The surface this antibody covers is a largely helical patch on an ADP-ribosyl cyclase/cyclic ADP-ribose hydrolase from rosids, where charged and hydrophobic side chains lie close together. All structures and outcomes here come from computation, with nothing measured by experiment.

Target sequence: MASSSSLKASSSTSNCDGNNYHVFLSFRGEDTRRTFTSHLYANLVARGIHTFRDDEELEKGGDIASNLSRAIEESKIFIIIFSEHYADSKWCLNELVKIIDCMTEKKSVVLPVFYHVEPTDVRNQGGSFEDAFLEHAKDADQEKKKTIETWKNALKTAANLSGYHLQNQ

Starting antibody Fv: VH: EVKLVESGGGLVAPGGSLKLSCAASGFSINVVLMSWVRQTPEKRLEWVAYIKAASGKIYYPDTVKGRFTISRDNAKNTLYLQMSSLKSEDTAIYYCIRTFGGDTYWGQGTTLTVSS VL: DVLMTQTPLSLPVSLGDQASISCRSSQTISDSGGNTYFEWYLQKPGQSPKLLIYRVSNRASGVPDRFSGSGSGTDFTLKISRVEAEDLGVYYCFQNFNRRWTFGGGTKLEIK

Predicted complex (target, then binder):
């Protein structure tokens, strides 16, 4: 009889709305970790904004898959920092897919930042994004081809949102 | 201009099958959340299925799970609802809906009648 | 599943009147961050439903400011400050918390 009350307690939380993070940063560490993303993170934290910084390079050193999924589900605002090598990373692309689902399902806020990349190159997979997808497509089987289309569609969706275009320092 | 046009409704005997279509224009169906909601003869609105924008994950209520299948054909920009093992309580107007960020648009609906 | 209970079922009015429609959810539809996943729809005669209000109080694009939504906890209200002929129809509340989306039974706004 005691187990039925514990089952009731587990069902109340939305998978796109977290209680621990306000802002989630998605970025390619190779491009921006030590520059733009570090400064943005420091400024958000200094203002008391609870911020998750998803750094692929640091996360590869440990198993944090459950922490990442929870952080995405708990965040209210997603800032996606598109940069030259963003689409090289399967980690970044898979994360983007989860973020777009949260936006469309739970009306989460998504703010794209186009850091020295053109929004049209993100939208249409031009420039460095074209190069990334040529590489992803090498020897792709049918399942990988479906994944590639999913990634491309997520980029197009994100690039059509209102955001910030940063060209020169 | 966003436009959704449902089709494929009709009269079907209990236990029968039918496939609804929803032709979309003015946007790409694979970059938004797409869903089916039905309106019964008593004017009640009931959610029937949805498919997530990016991942394509699919969800159903228990009342239709195992009997209905939502799918999309991105090349044709068309959403489908395949229905089987139809019951009289499935009689309704079926609406195709797109949702993006808080913008929601409903089609005009197509009518399914399940009657012997 | 979250039961959404609307009152009244029918609301007769004269043009120019204020109107108030209530909806109650059987359980919370708010997350721990305070976001409440509650919407109002209007279905005019012969038309499909259209979104009026999202997230309790935000008017959808093109919705006149005579429509206002409010609520907290499990109790929600739609108010129309001056009813016009184009406002007649059936109003539905809706929740999309927890993946199991449910609608209220509807409130018909009609002329006395």
């Amino acid at each position: 009889m005691a187990s039925s009350s514990s089952l009731k307690a587990s069902s109340s939380t939305s998978n796109c709305d977290g209680n621990n993070y306000h802002v989630f940063l998605s970025f390619r560490g190779e491009d921006t970790r030590r520059t733009f993303t570090s400064h943005l993170y420091a400024n958000l934290v200094a203002r008391g904004i609870h911020t998750f910084r998803d750094d692929e390079e640091l996360e590869k050193g440990g198993d944090i898959a459950s922490n990442l999924s929870r952080a995405i589900e708990e965040s209210k605002i997603f800032i996606i920092i598109f940069s030259e090598h963003y689409a090289d990373s399967k980690w970044c692309l898979n994360e983007l897919v989860k973020i777009i689902d949260c936006m469309t399902e739970k009306k989460s806020v998504v703010l794209p930042v186009f850091y020295h990349v053109e929004p049209t190159d993100v939208r249409n997979q031009g420039g460095s994004f074209e190069d990334a997808f040529l590489e992803h497509a090498k020897d792709a089987d049918q399942e990988k081809k479906k994944t590639i289309e999913t990634w491309k569609n997520a980029l197009k969706t994100a690039a059509n949102l209102s955001g910030y275009h940063l060209q020169n320092q | 201009e966003v436009k959704l046009v449902e089709s494929g409704g009709g009269l079907v005997a209990p236990g029968g099958s039918l496939k609804l279509s929803c032709a979309a224009s003015g946007f790409s169906i694979n970059v938004v959340l797409m869903s089916w909601v039905r309106q019964t003869p008593e004017k009640r609105l009931e959610w029937v299925a949805y498919i997530k924008a990016a991942s394509g994950k699919i969800y159903y209520p228990d009342t239709v799970k195992g009997r209905f299948t939502i799918s999309r054909d991105n090349a044709k920009n068309t959403l489908y609802l395949q229905m089987s093992s139809l019951k009289s309580e499935d009689t309704a107007i079926y609406y195709c809906i797109r949702t993006f960020g808080g913008d929601t648009y409903w089609g005009q609906g197509t009518t399914l009648t399940v009657s012997s | 599943d979250v039961l959404m209970t609307q009152t009244p079922l029918s609301l007769p009015v004269s043009l120019g009147d204020q109107a108030s429609i209530s909806c109650r959810s059987s359980q919370t539809i708010s997350d721990s961050g305070g976001n409440t996943y509650f919407e109002w729809y209007l279905q005019k005669p012969g038309q499909s439903p259209k979104l009026l209000i999202y997230r309790v109080s935000n008017r959808a694009s093109g919705v006149p400011d005579r429509f206002s939504g409010s609520g907290s906890g499990t109790d929600f209200t739609l108010k129309i400050s001056r009813v016009e002929a184009e406002d007649l129809g059936v109003y539905y509340c809706f929740q999309n918390f927890n993946r199991r989306w449910t609608f209220g039974g509807g409130t018909k706004l009609e002329i006395k």

HC and LC mark the antibody's heavy and light chains, each numbered sequentially and not by an antibody scheme. Residues without a chain label belong to the target.

At the outset, HC CDR-H2 lies against V97, I100, D101, T104 and E105, while HC F100 in CDR-H3 rests on M103, T104, T157 and L161. The light chain holds the neighbouring K106 and K107. Each trial modifies the incumbent, the best design so far, and is compared with it.

## Trial 1: HC 33 and 53

Is the variant with HC L33V and HC A53V predicted to be a tighter or a looser binder than the incumbent?

Result: Far looser. In the starting design, HC L33 in CDR-H1 lies against E105, and HC A53 in CDR-H2 against T104. The variant cannot be placed reliably on the target, so there are no new contacts to inspect. Valine is shorter than leucine and bulkier than alanine, so it might leave a gap at one site or crowd the other. The starting design stays.

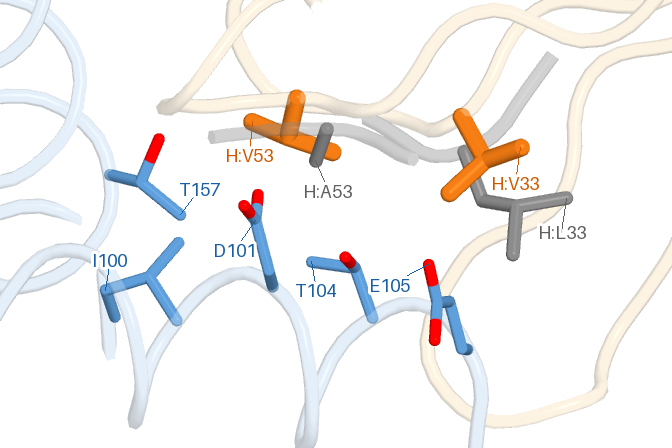
HC L33V and HC A53V near D101, T104 and E105, with old side chains in gray, new ones in orange and target residues in blue. Throughout, dashed lines are the polar contacts of just the one model drawn; some don't hold up in repeat predictions, and the text doesn't count them.

## Trial 2: HC 30

How should HC N30H rank against the incumbent in predicted binding?

Result: About level. HC N30 in CDR-H1 only grazes N153, whereas histidine lies against it and forms a hydrogen bond. A polar contact at the rim may do little more than replace bonds to water, which would explain the lack of gain. The change is not kept.

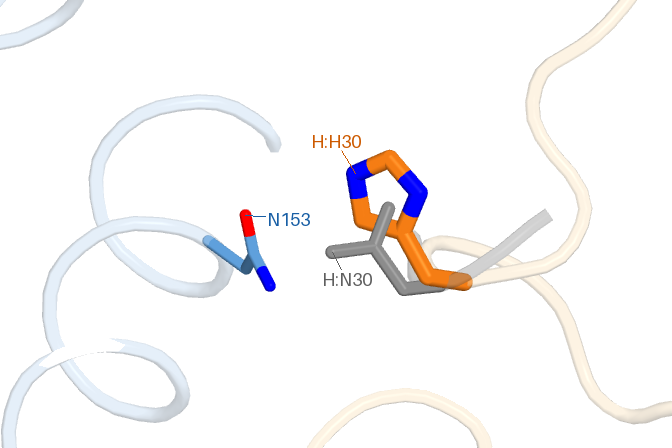
HC N30H beside the target's N153.

## Trial 3: LC 33 and 99

Do LC G33N and LC R99K together do anything to predicted binding?

Result: Yes, they strengthen it. LC G33 in CDR-L1 has no lasting contact with the target. Asparagine reaches N20 and E74 and hydrogen-bonds to the backbone of Y21 and E74, as suits an amide that can both donate and accept. At LC 99 in CDR-L3, neither arginine nor lysine holds a steady contact in this comparison. The asparagine is the likelier contributor, though this trial cannot separate the two. Both enter the incumbent.

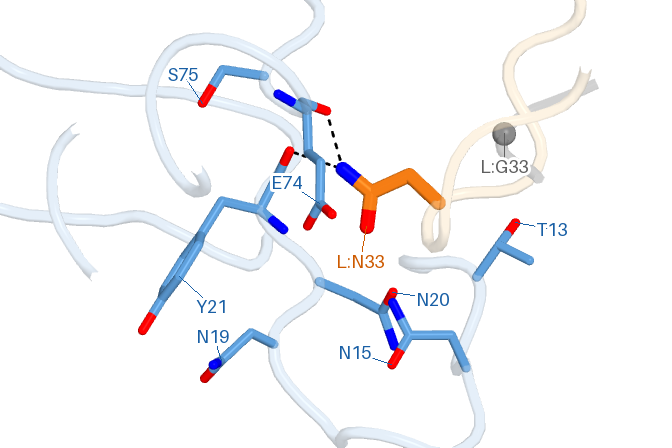
LC G33N near N20, Y21 and E74.

## Trial 4: HC 52 and 54

With HC K52L and HC A54I, should we expect a tighter or a looser binder?

Result: Tighter, by prediction. HC K52 forms a salt bridge with E105. Leucine gives that up but still lies against D101 and E105, and HC Y50 now touches and hydrogen-bonds to E105.

HC A54 contacts V97 and I100. Isoleucine keeps these and the backbone hydrogen bond to D101, while extending to T150, N153 and A154. Filling this largely nonpolar recess between helices plausibly outweighs the lost charge pair, although neither change is tested alone. Both are carried forward.

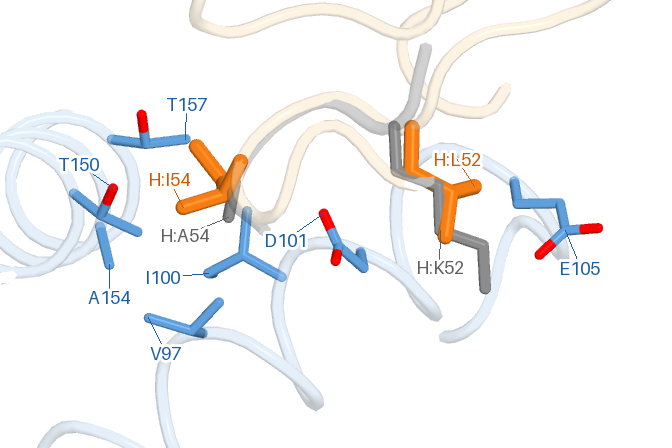
HC K52L and HC A54I among V97, I100, D101, E105, T150 and A154.

## Trial 5: HC 33 and 101

Where does the prediction place HC L33Y with HC G101R relative to the incumbent?

Result: Far below it. Tyrosine touches E105, as leucine does. In CDR-H3, arginine preserves the backbone-to-backbone hydrogen bond of HC G101 with T104, and adds contact with M103 and a backbone hydrogen bond to K107. HC D103 also gains a salt bridge with K107.

However, HC Y50 loses its hold on E105, and HC V31 leaves N153. Two larger side chains may be pushing their neighbours out of position. Both changes are dropped.

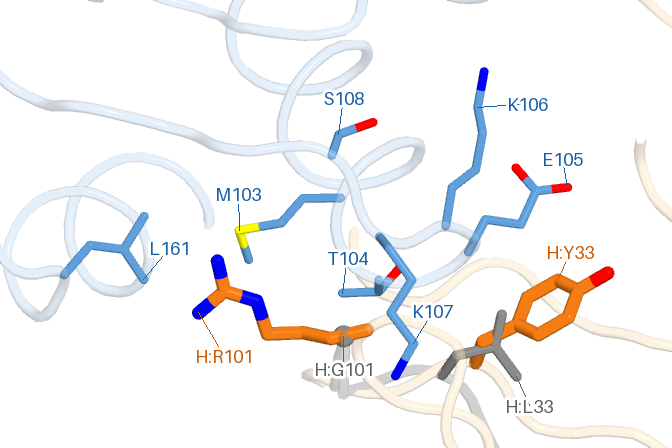
HC L33Y and HC G101R near M103, T104, E105 and K107.

## Trial 6: HC 55 and 100

Is there any predicted effect on binding from HC S55T with HC F100Y?

Result: Yes, the pair weakens it. Threonine retains the serine's side-chain and backbone hydrogen bonds to D101 and packs against that residue too. Tyrosine keeps the phenylalanine's contacts with M103, T157 and L161 but loses T104, and the adjacent HC G101 loses its backbone bond there. HC L33 picks up contact with T104, and HC I54 with D101.

The added hydroxyl may sit poorly on this mostly hydrophobic surface, but the threonine could share the blame. The incumbent stands.

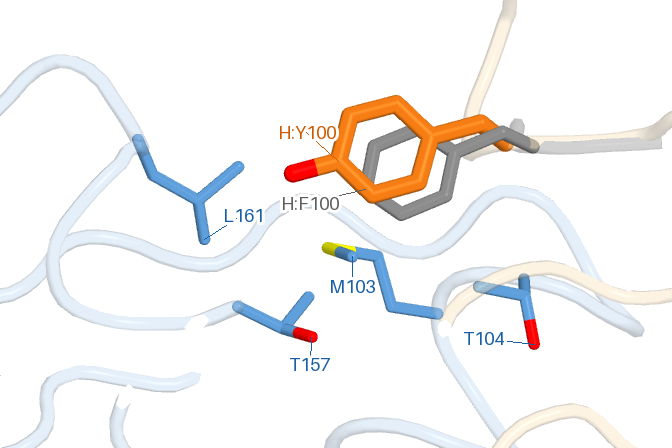
HC F100Y against M103, T104, T157 and L161.

## Trial 7: HC 100 and LC 98

Do HC F100L and LC N98T make the modelled binding tighter or looser?

Result: Looser. Leucine merely brushes M103, T104 and T157 and no longer reaches L161. The HC G101 bond to T104 disappears again, as does the packing of HC Y50 on E105. In CDR-L3, threonine loses the faint touch of LC N98 on K106. New contacts from HC L33 to T104 and LC N35 to K76 do not make up the difference.

Taken with the tyrosine variant, this suggests that phenylalanine's flat, nonpolar ring both fits the surface and positions its loop, though each test includes a second change. Neither change is kept.

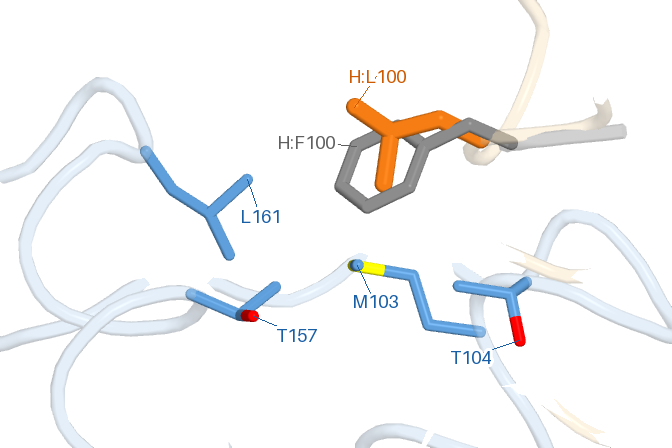
HC F100L facing M103, T104, T157 and L161.

## Trial 8: HC 102

How should HC G102A be ranked against the incumbent for predicted binding?

Result: Above it. Glycine and alanine alike make only glancing contact with K107, so the contacts do not explain the gain. Alanine restricts backbone motion more than glycine and might steady CDR-H3, but that is conjecture. HC A102 joins the incumbent.

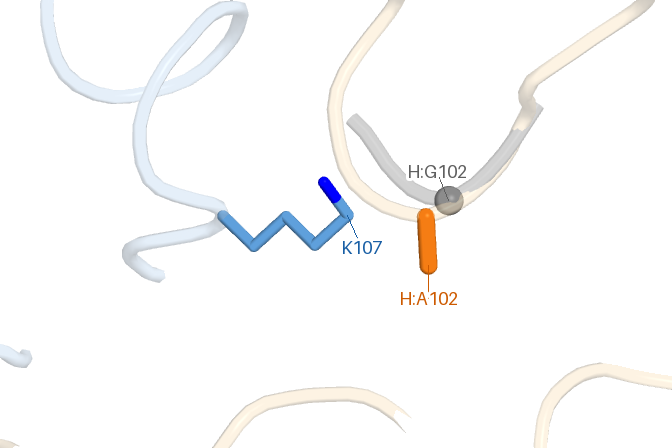
HC G102A beside K107.

## Trial 9: HC 33

Does HC L33K do anything to the computed binding?

Result: Yes, it weakens it. Lysine lies against E105 as leucine does, yet forms no salt bridge despite the opposite charge. HC Y50 loses its packing on E105 and HC G101 its backbone bond to T104, while LC N35 gains a hydrogen bond to K76.

Valine, tyrosine and lysine have all appeared here in poorer designs, with only lysine tested alone. Leucine's size and nonpolar shape probably suit this spot, and it stays.

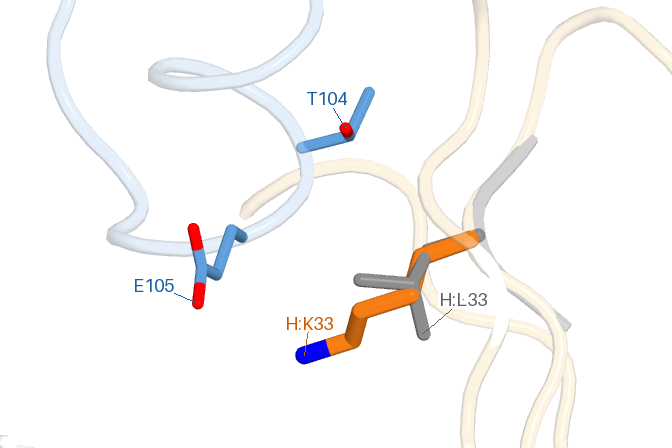
HC L33K near T104 and E105.

## Trial 10: LC 99

Relative to the incumbent, is LC K99R expected to bind more tightly or more loosely?

Result: Neither; predicted affinity is about the same. In the present incumbent LC K99 forms a salt bridge with E105, and arginine does likewise. Added contacts from LC N33 to E74 and LC N35 to K76 bring no clear benefit.

Either positive side chain seems to serve. Since this reverses one change from trial 3, it also points to LC G33N as the source of that gain, albeit in a different background. Lysine remains.

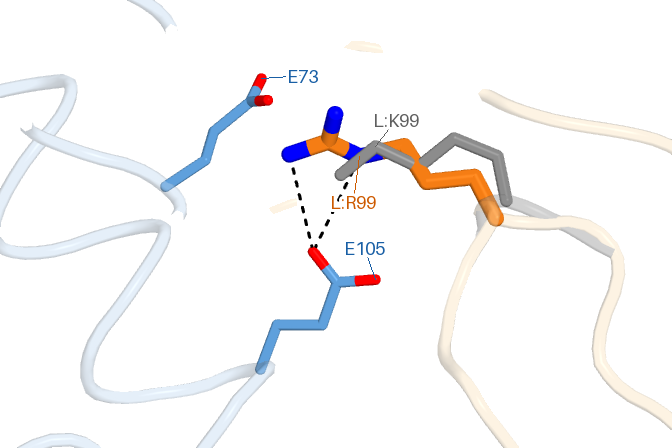
LC K99R near E73 and E105.

## Trial 11: HC 54 and 103

What rank should we expect for HC I54M with HC D103E?

Result: Roughly level with the incumbent in predicted binding. Methionine keeps isoleucine's contacts with V97, I100, N153 and A154 and the backbone bond to D101, missing only T150. Neither acid at HC 103 makes a lasting target contact. The recess appears to accept more than one sizeable hydrophobic side chain. The incumbent is unchanged.

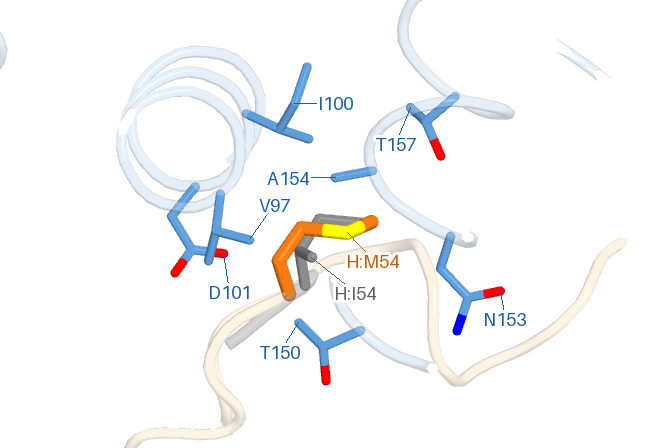
HC I54M among V97, I100, T150, N153 and A154.

## Trial 12: HC 55 and LC 101

Do HC S55H and LC W101H alter predicted binding at all?

Result: Yes, they weaken it. Histidine at HC 55 keeps the backbone bond to D101 but loses the one made by serine's hydroxyl. In CDR-L3, LC W101 only skims E105, and its replacement hydrogen-bonds to it, while HC L52 loses contact with E105.

A small hydroxyl may be better placed than a ring to meet D101, although removing the bulky tryptophan could also matter. Both changes are discarded.

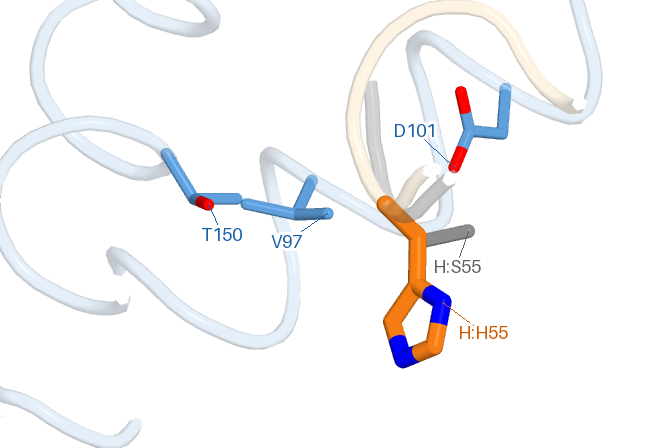
HC S55H near V97, D101 and T150.

## Trial 13: HC 54 and LC 96

Is the variant with HC I54H and LC N96E modelled as a tighter or a looser binder?

Result: Much looser. Histidine gives up V97 and T150, though it hydrogen-bonds to T157 and the backbone of N153. LC N96 in CDR-L3 makes backbone-mediated hydrogen bonds with E105 and K106. Glutamate loses them and brings its negative charge close to E105.

LC F97 also loses its bond to K106, HC A53 its bond to D101, and HC Y50 its packing on E105, while LC K99 gains a salt bridge with E73. Charge repulsion and a polar ring in a nonpolar recess are both plausible causes. Neither change survives.

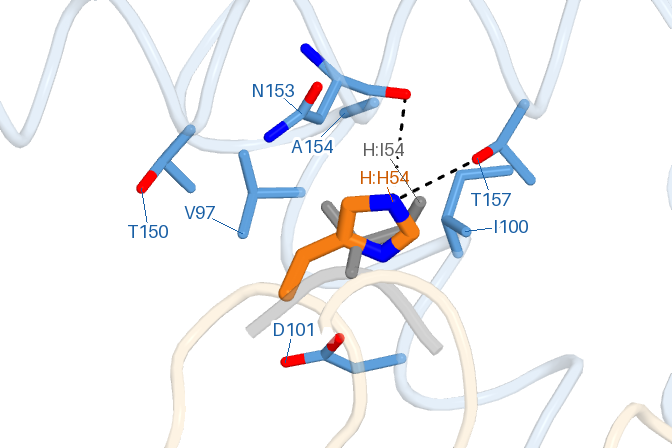
HC I54H near V97, I100, N153, A154 and T157.

## Trial 14: HC 52

Where should HC L52P stand against the incumbent in predicted binding?

Result: Far below. HC L52 rests on D101 and E105, but the proline variant yields no trustworthy bound arrangement. Lysine and leucine both allow binding in the models, so proline's constrained backbone may distort CDR-H2, whose next residues bond to D101. Leucine is retained.

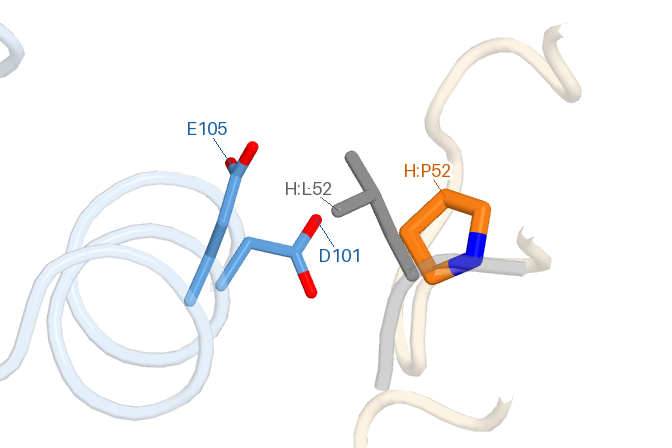
HC L52P near D101 and E105, with the variant laid onto the earlier design's pose.

## The resulting design

The best design is the incumbent from trial 8, carrying HC K52L, HC A54I, HC G102A, LC G33N and LC R99K. It is predicted to bind far better than the start, with a confidently modelled interface.

Its sequence: VH: EVKLVESGGGLVAPGGSLKLSCAASGFSINVVLMSWVRQTPEKRLEWVAYILAISGKIYYPDTVKGRFTISRDNAKNTLYLQMSSLKSEDTAIYYCIRTFGADTYWGQGTTLTVSS VL: DVLMTQTPLSLPVSLGDQASISCRSSQTISDSNGNTYFEWYLQKPGQSPKLLIYRVSNRASGVPDRFSGSGSGTDFTLKISRVEAEDLGVYYCFQNFNKRWTFGGGTKLEIK

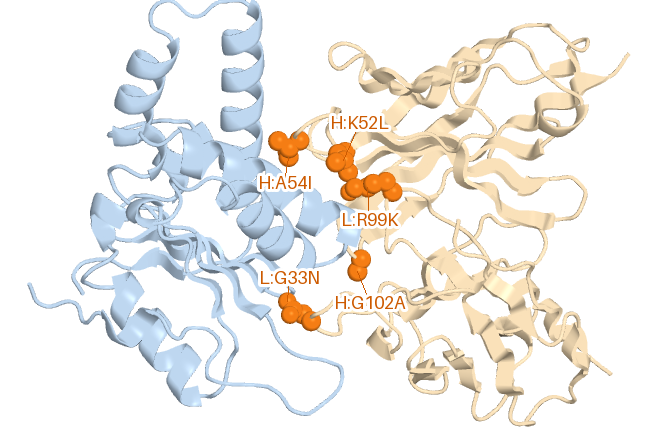
The whole final complex, with the target in pale blue, the binder in pale orange and side chains that differ from the start as orange spheres.

## What the target wants

The predictions favor two hydrophobic anchors: isoleucine or methionine at HC 54, in the recess by V97, I100 and A154, and phenylalanine at HC 100, over M103, T104, T157 and L161. Leucines at HC 33 and HC 52 lie against E105. Small residues suit the nearby loops, with serine at HC 55 bonding to D101, glycine at HC 101 meeting the T104 backbone, and alanine at HC 102.

The favored light chain supplies polar partners. LC N33 reaches the region around E74 and, in the final model, hydrogen-bonds to H22. LC N96 holds E105 and K106, and either lysine or arginine at LC 99 pairs with E105. The salt bridge from LC E39 to K107 is present at both start and finish but is never tested.

The predictions argue against proline at HC 52 and lysine at HC 33. Less certainly, because the changes come in pairs, they discourage other replacements for HC L33 or HC F100, bulk at HC 101, histidine at HC 54 or HC 55, and an acid facing E105. Added hydrogen bonds or salt bridges bring no predicted gain in several variants, especially where existing contacts are lost alongside them.